# Mutating an antibody Fv against a Blastopirellula BON domain-containing protein

Target, the BON domain-containing protein: MNAISTELEIMAGEDRRASSDAILTTAARQLLDASGRAELSRLYCAACDGEVVLCGTVPTDTLKLSAVRLVSRLTSVRRVSDFIEVAH

Starting Fv: VH: EVQLVQSGAEVKKPGASVKVSCKASGYTFLVYGIHWVRQAPGQGLEWIGGILPAVDETYYRRKFQGRVTMTADTSTSTVYMELSSLRSEDTAVYYCARFIELDGDNEDDGEYWGQGTLVTVSS VL: DVQVTQSPSSLSASVGDRVTITCRSSQSSGDGGFLSFLSWYLHKPGKAPQLLIYDDSNRASGVPDRFSGSGSGTDFTLTISSLQPEDFATYYCLQEYGDSKTFGQGTKVEIK

Computed backbone of the complex, before any changes:
Amino acid sequence: MNAISTELEIMAGEDRRASSDAILTTAARQLLDASGRAELSRLYCAACDGEVVLCGTVPTDTLKLSAVRLVSRLTSVRRVSDFIEVAH
Amino acid sequence: EVQLVQSGAEVKKPGASVKVSCKASGYTFLVYGIHWVRQAPGQGLEWIGGILPAVDETYYRRKFQGRVTMTADTSTSTVYMELSSLRSEDTAVYYCARFIELDGDNEDDGEYWGQGTLVTVSS
Amino acid sequence: DVQVTQSPSSLSASVGDRVTITCRSSQSSGDGGFLSFLSWYLHKPGKAPQLLIYDDSNRASGVPDRFSGSGSGTDFTLTISSLQPEDFATYYCLQEYGDSKTFGQGTKVEIK
Repeated sequence: MNAISTELEIMAGEDRRASSDAILTTAARQLLDASGRAELSRLYCAACDGEVVLCGTVPTDTLKLSAVRLVSRLTSVRRVSDFIEVAH
Repeated sequence: EVQLVQSGAEVKKPGASVKVSCKASGYTFLVYGIHWVRQAPGQGLEWIGGILPAVDETYYRRKFQGRVTMTADTSTSTVYMELSSLRSEDTAVYYCARFIELDGDNEDDGEYWGQGTLVTVSS
Repeated sequence: DVQVTQSPSSLSASVGDRVTITCRSSQSSGDGGFLSFLSWYLHKPGKAPQLLIYDDSNRASGVPDRFSGSGSGTDFTLTISSLQPEDFATYYCLQEYGDSKTFGQGTKVEIK
């Protein structure tokens, strides 16, 4: 195995990780949208290296917990970072 | 109305496999995960694993990894659980369930269980 | 894997008694990047389990208000404020942590 082949394998590994983040973000988006709740559909979500970040505003603590619970069920999620604000 | 209807009772010999179905109706099938729980005679409830049809992801309790496979058929709104290399201690009632995931604003967001499927493993 | 210990294993009580059942989990909320959610179930022979409490303390729809859940972190309690004849059953807690779910061993409640 030569240095060029090893470098290409590293770059392919990095591309797979970025693709995995995109797949996880899409899955989290799908679950939030599929809930049928406009409040959850309006949340921002993004994944990086198995961490899903949730941001936005919901009217109740219950909806905040629901968002976190839904995303936590995804098998590739390693942690959820909850920056959701409860307004009223 | 949300319903989970399971396939009928099974009798199997040790070493065989069993495949139990769970047909969902009354809700948007892809939205919620379906989980499998069993209870052997004289024993407590035991979670086996689950499937998220929307993203085609499965997760199994470590005890069952390598012996269990869960699949979903979205065209028939049916989940399947297959358990292989059966032993007598796998004799149990097997339930499918849709666990509560939202705050329960309406009945469609509640928790629902199948009726159970008795699997008997005997020599 | 998360370990869940439920106590007592069984109890006998009279109609009208206050009953408490506890669960202790090996995994605390926030530890390892997930929140923990605890549910309580009633199970009678020949029937599917019935959800009583979800997300630690929320009463499921149609569940009488004599059932309440409390606790956080690793220690959780189901309380039945005034036991009724229909409440004899086996009770289970279920902990959710990430994609993992673990039932307690169960508590059989017998009416004297």

The site was largely helical, with target R69 and R73 on one helix and R37 and T75 in loops. Acidic antibody side chains paired with these arginines, while light-chain F34, L35 and F37 supplied nonpolar packing. Numbering is sequential along each chain. All structures and outcomes here were computed, not measured.

## Trial 1: light-chain D99N

Swapping in light-chain D99N gave a stronger predicted binder. In CDR-L3, aspartate had rested against target R73; asparagine kept that contact and hydrogen-bonded to the arginine's backbone. Its amide can donate a hydrogen bond, unlike a carboxylate, which plausibly explained the gain. This variant became the current lead.

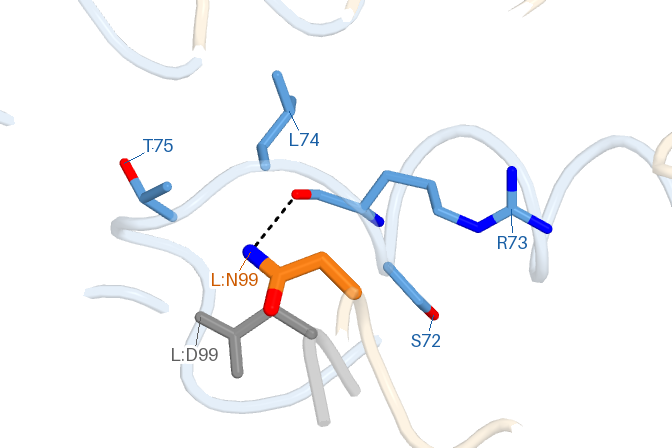
Light-chain D99N, old side chain gray and new orange, with target S72, R73, L74 and T75 in blue. These views use one predicted model apiece and draw its polar contacts as dashes; a bond that most other predictions lack is treated as absent in the text.

## Trial 2: heavy-chain E101D, light-chain N99Q

Per the model, heavy-chain E101D with light-chain N99Q probably lowered affinity. The CDR-H3 glutamate had formed a salt bridge with target R73, whose backbone the asparagine bonded. Shortening one and lengthening the other may have disturbed these contacts, but no reliable pose emerged.

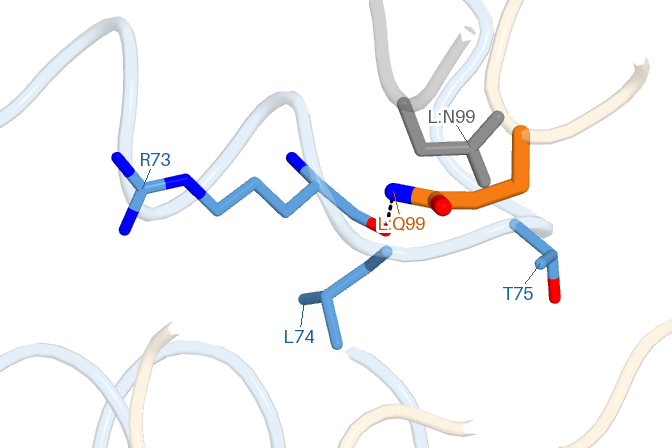
Light-chain N99Q with target R73, L74 and T75.

## Trial 3: light-chain E96Y and G98I

When light-chain E96Y and G98I were modeled, the complex was greatly destabilized. In CDR-L3, the glutamate had bridged target R69 and R73, while the glycine grazed S72 and R73. Lost charge or added bulk could have been responsible; the new arrangement was uncertain.

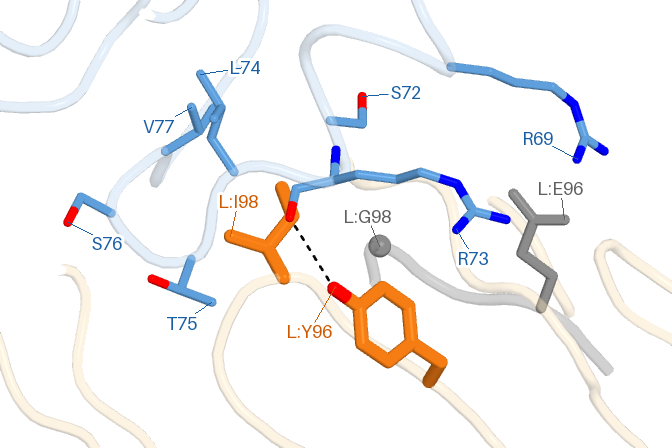
Light-chain E96Y and G98I with target R69 and S72 through V77.

## Trial 4: heavy-chain D103T, light-chain N99W

For heavy-chain D103T with light-chain N99W, the predicted binding verdict was unfavorable. The CDR-H3 aspartate had lain against target T62, and bulky tryptophan was unlikely to reproduce asparagine's bond to the target R73 backbone. Without a dependable structure, the cause remained open.

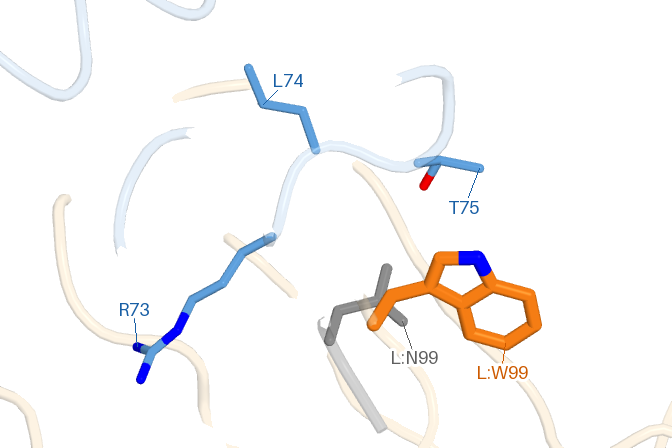
Light-chain N99W with target R73, L74 and T75.

## Trial 5: heavy-chain I100L, light-chain N99D

Introducing heavy-chain I100L and light-chain N99D brought a decline in predicted binding. In CDR-H3, leucine, like isoleucine, only brushed the target. Restoring aspartate removed the hydrogen bond to the target R73 backbone, the likelier cause given trial 1.

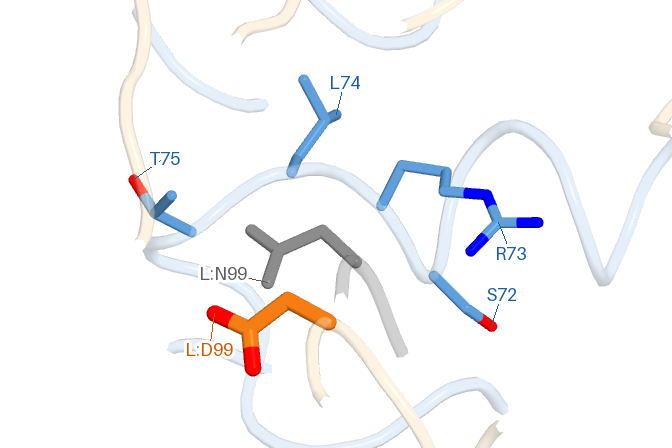
Light-chain N99D with target S72, R73, L74 and T75.

## Trial 6: heavy-chain E101D, light-chain F34G

The binder bearing heavy-chain E101D and light-chain F34G underperformed the current lead in the prediction. The aspartate paired with target R69 and R73 in a shifted pose, but glycine lost the CDR-L1 ring's packing against target S72, V77 and R78. Light-chain L35 also left target V68, and light-chain D55 lost its salt bridge to target R69. New heavy-chain contacts apparently did not compensate.

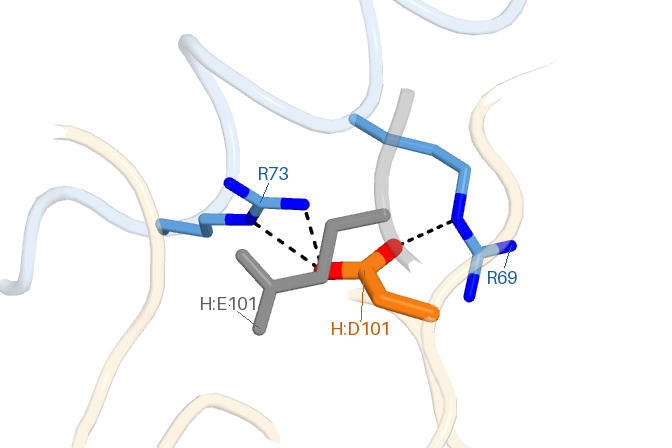
Heavy-chain E101D with target R69 and R73.

## Trial 7: heavy-chain E101D

Swapping in heavy-chain E101D alone left a weaker predicted binder. Glutamate had both packed against target R73 and paired with its charge. Aspartate is equally charged but one methylene shorter, so reach probably mattered, although the variant could not be placed with confidence.

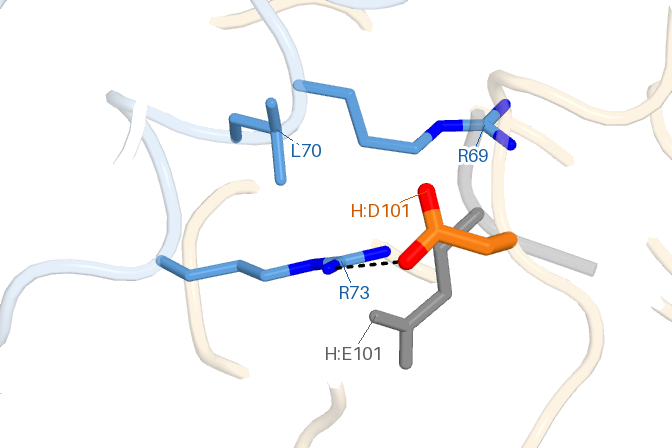
Heavy-chain E101D with target R69, L70 and R73.

## Trial 8: heavy-chain E57R, light-chain G33M

Per the model, heavy-chain E57R with light-chain G33M probably lowered affinity sharply. The CDR-H2 glutamate had touched target L74 and hydrogen-bonded to the T75 backbone; the CDR-L1 glycine had skimmed target R78 through V80. No trustworthy pose resulted. A positive charge might have suited this arginine-rich surface poorly, though methionine's bulk could also have interfered.

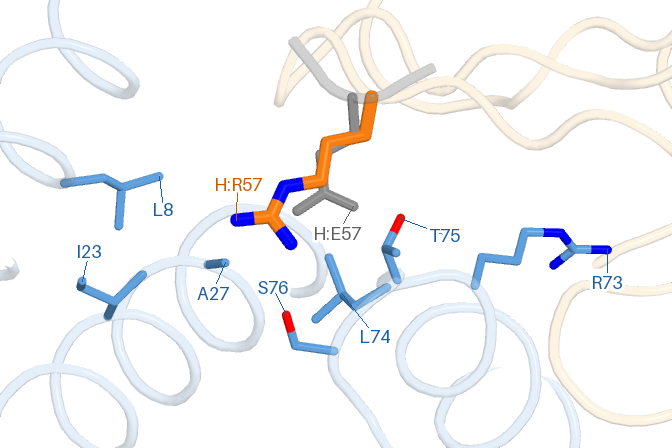
Heavy-chain E57R with target residues including R73, L74 and T75.

## Trial 9: heavy-chain I100W, light-chain D55E

When heavy-chain I100W and light-chain D55E were modeled, the complex was strongly destabilized. The isoleucine had lightly touched target R69, which formed a salt bridge with the CDR-L2 aspartate. Enlarging both may have crowded that arginine, but the geometry was unresolved.

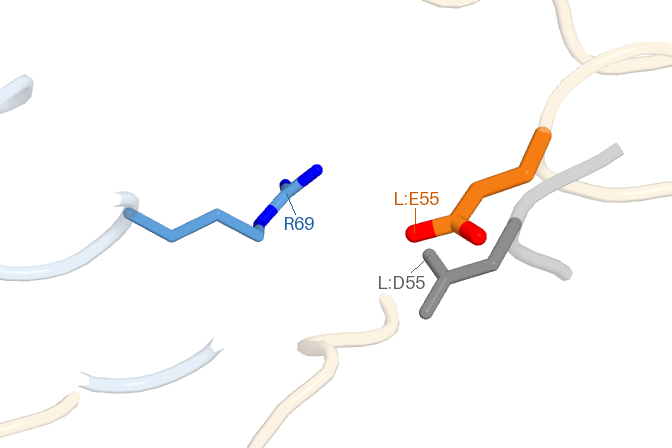
Light-chain D55E with target R69.

## Trial 10: heavy-chain Y59T

For heavy-chain Y59T, the computed binding verdict was neutral. This CDR-H2 tyrosine had only glancing contact with target R73 in the current lead, as did threonine with R73 and T75, suggesting that the ring contributed little. The mutation was not kept.

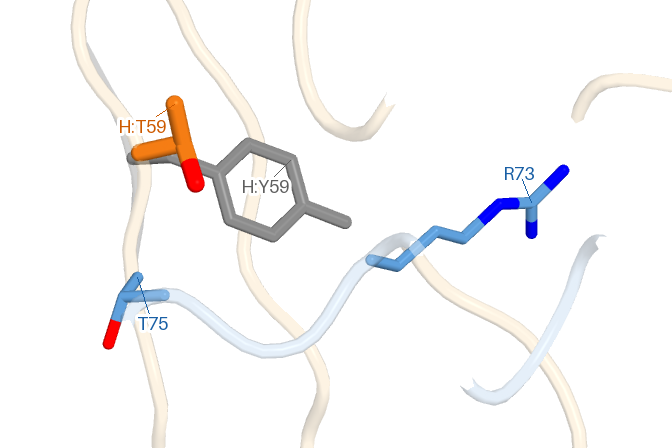
Heavy-chain Y59T with target R73 and T75.

## Trial 11: heavy-chain V31S, light-chain G33D

Introducing heavy-chain V31S and light-chain G33D brought a large improvement in predicted binding. In CDR-H1, serine preserved valine's packing against target S35 and added a hydrogen bond to the A34 backbone. The aspartate only grazed target R78 and R79, though its charge may have complemented theirs. Neither mutation was tested alone, and both joined the current lead.

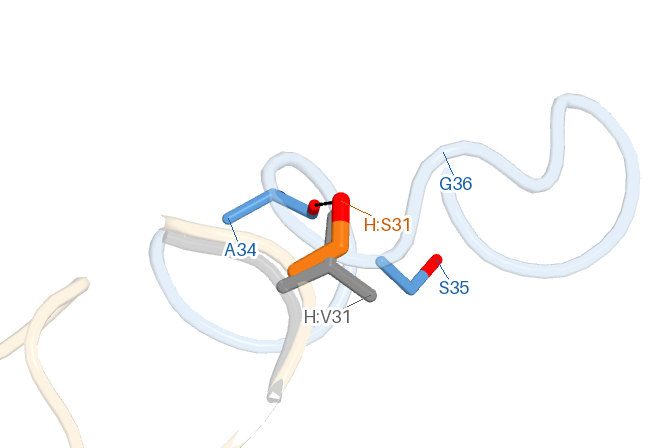
Heavy-chain V31S with target A34, S35 and G36.

## Trial 12: heavy-chain I100V, light-chain F37D

The binder bearing heavy-chain I100V and light-chain F37D fell far below the current lead in the model. In CDR-L1, packing against target L65 and R69 gave way to a salt bridge with R69. That arginine meanwhile lost its bridge to light-chain E96 and the backbone hydrogen bond that heavy-chain I100 made in the current lead. The new charge pair apparently could not repay these losses.

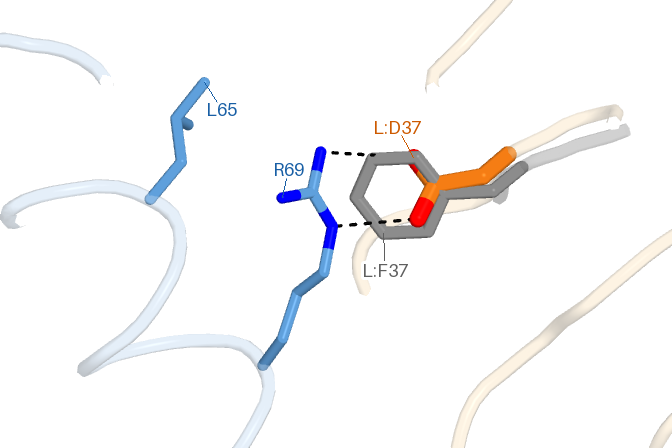
Light-chain F37D with target L65 and R69.

## Trial 13: heavy-chain V55L

Swapping in heavy-chain V55L produced a weaker predicted binder. The CDR-H2 valine had rested on target A27, whereas leucine also reached Q30 and L31. These broader contacts did not explain the decline.

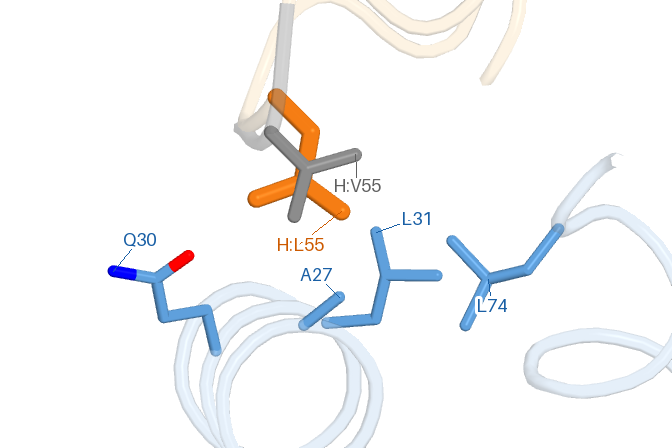
Heavy-chain V55L with target A27, Q30, L31 and L74.

## Trial 14: heavy-chain T58A, light-chain K101F

Per the model, heavy-chain T58A with light-chain K101F probably boosted affinity. In CDR-H2, alanine, like threonine, scarcely reached target T75. In CDR-L3, lysine had made no consistent contact, whereas phenylalanine packed against target R73. Replacing a positive charge with a ring beside arginine was the plausible, though not isolated, cause. Both mutations entered the current lead.

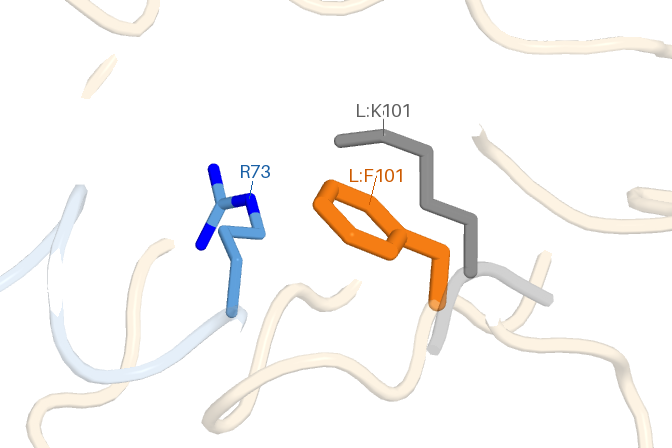
Light-chain K101F with target R73.

## Trial 15: heavy-chain L102H and G104Y

When heavy-chain L102H and G104Y were modeled, the stability of the complex was essentially unaffected. In CDR-H3, histidine gave up leucine's packing against target R37, and tyrosine, like glycine, merely brushed target T62. Heavy-chain D103 gained a salt bridge to target R37 as heavy-chain E101 lost its own to R73, perhaps an even exchange. The current lead stood.

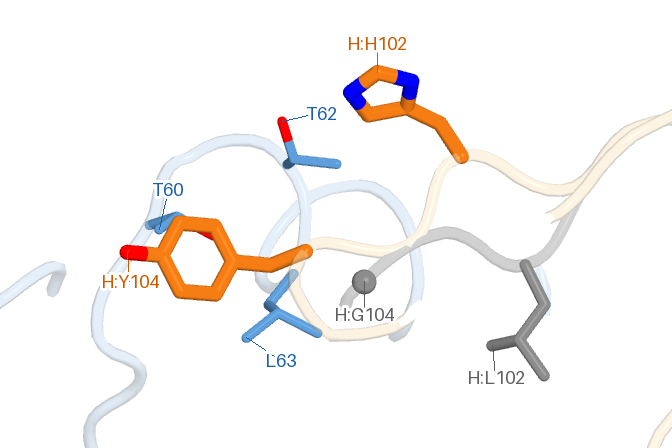
Heavy-chain L102H and G104Y with target T60, T62 and L63, the old binder overlaid on the new pose.

## Trial 16: heavy-chain I100G and L102Y

For heavy-chain I100G with L102Y, the predicted binding verdict was neutral. Glycine lost a marginal contact with target R69, and tyrosine grazed target T62 instead of packing against R37. Heavy-chain D103 again paired with target R37, possibly offsetting the lost bridge between heavy-chain E101 and target R73. Neither mutation was kept.

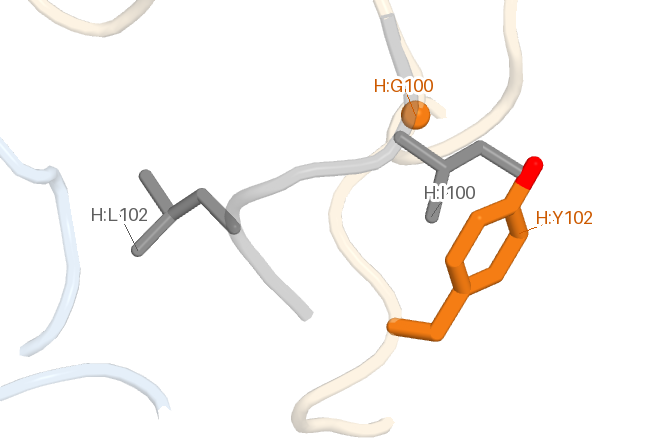
Heavy-chain I100G and L102Y, the old binder overlaid on the new pose.

## The resulting design

The best design came from trial 14 and was predicted to bind far better than the start, with a confidently modeled interface. It carried heavy-chain V31S and T58A and light-chain G33D, D99N and K101F.

Final Fv: VH: EVQLVQSGAEVKKPGASVKVSCKASGYTFLSYGIHWVRQAPGQGLEWIGGILPAVDEAYYRRKFQGRVTMTADTSTSTVYMELSSLRSEDTAVYYCARFIELDGDNEDDGEYWGQGTLVTVSS VL: DVQVTQSPSSLSASVGDRVTITCRSSQSSGDGDFLSFLSWYLHKPGKAPQLLIYDDSNRASGVPDRFSGSGSGTDFTLTISSLQPEDFATYYCLQEYGNSFTFGQGTKVEIK

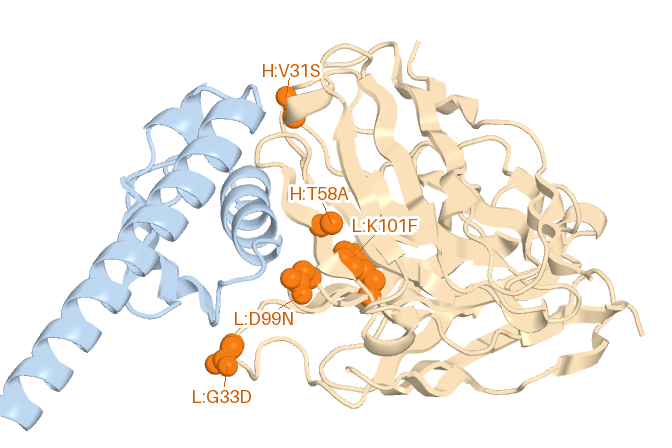
The final complex, target pale blue and binder pale orange, with side chains that differ from the start as orange spheres.

## What this target wants from a binder

The predictions favored surrounding the target's arginines with both charge and packing. Acids at heavy-chain E101 and light-chain D55 and E96 engaged target R69 and R73, alongside the rings of light-chain F37 and F101. Heavy-chain D109 paired with target R37, and aromatic light-chain F34 covered target S72 and V77 through R79.

The favored designs also used compact polar side chains to bond to the target backbone: light-chain N99 at target R73, and heavy-chain S31, which arrived together with light-chain D33, at target A34. Heavy-chain positions 59, 102 and 104 tolerated the substitutions tried.

The predictions argued against shortening heavy-chain E101, enlarging heavy-chain V55 or replacing light-chain N99. On the less direct evidence of paired mutations, they also disfavored removing the CDR-L1 rings, losing the acids at heavy-chain E57 or light-chain E96, and adding bulk around target R69.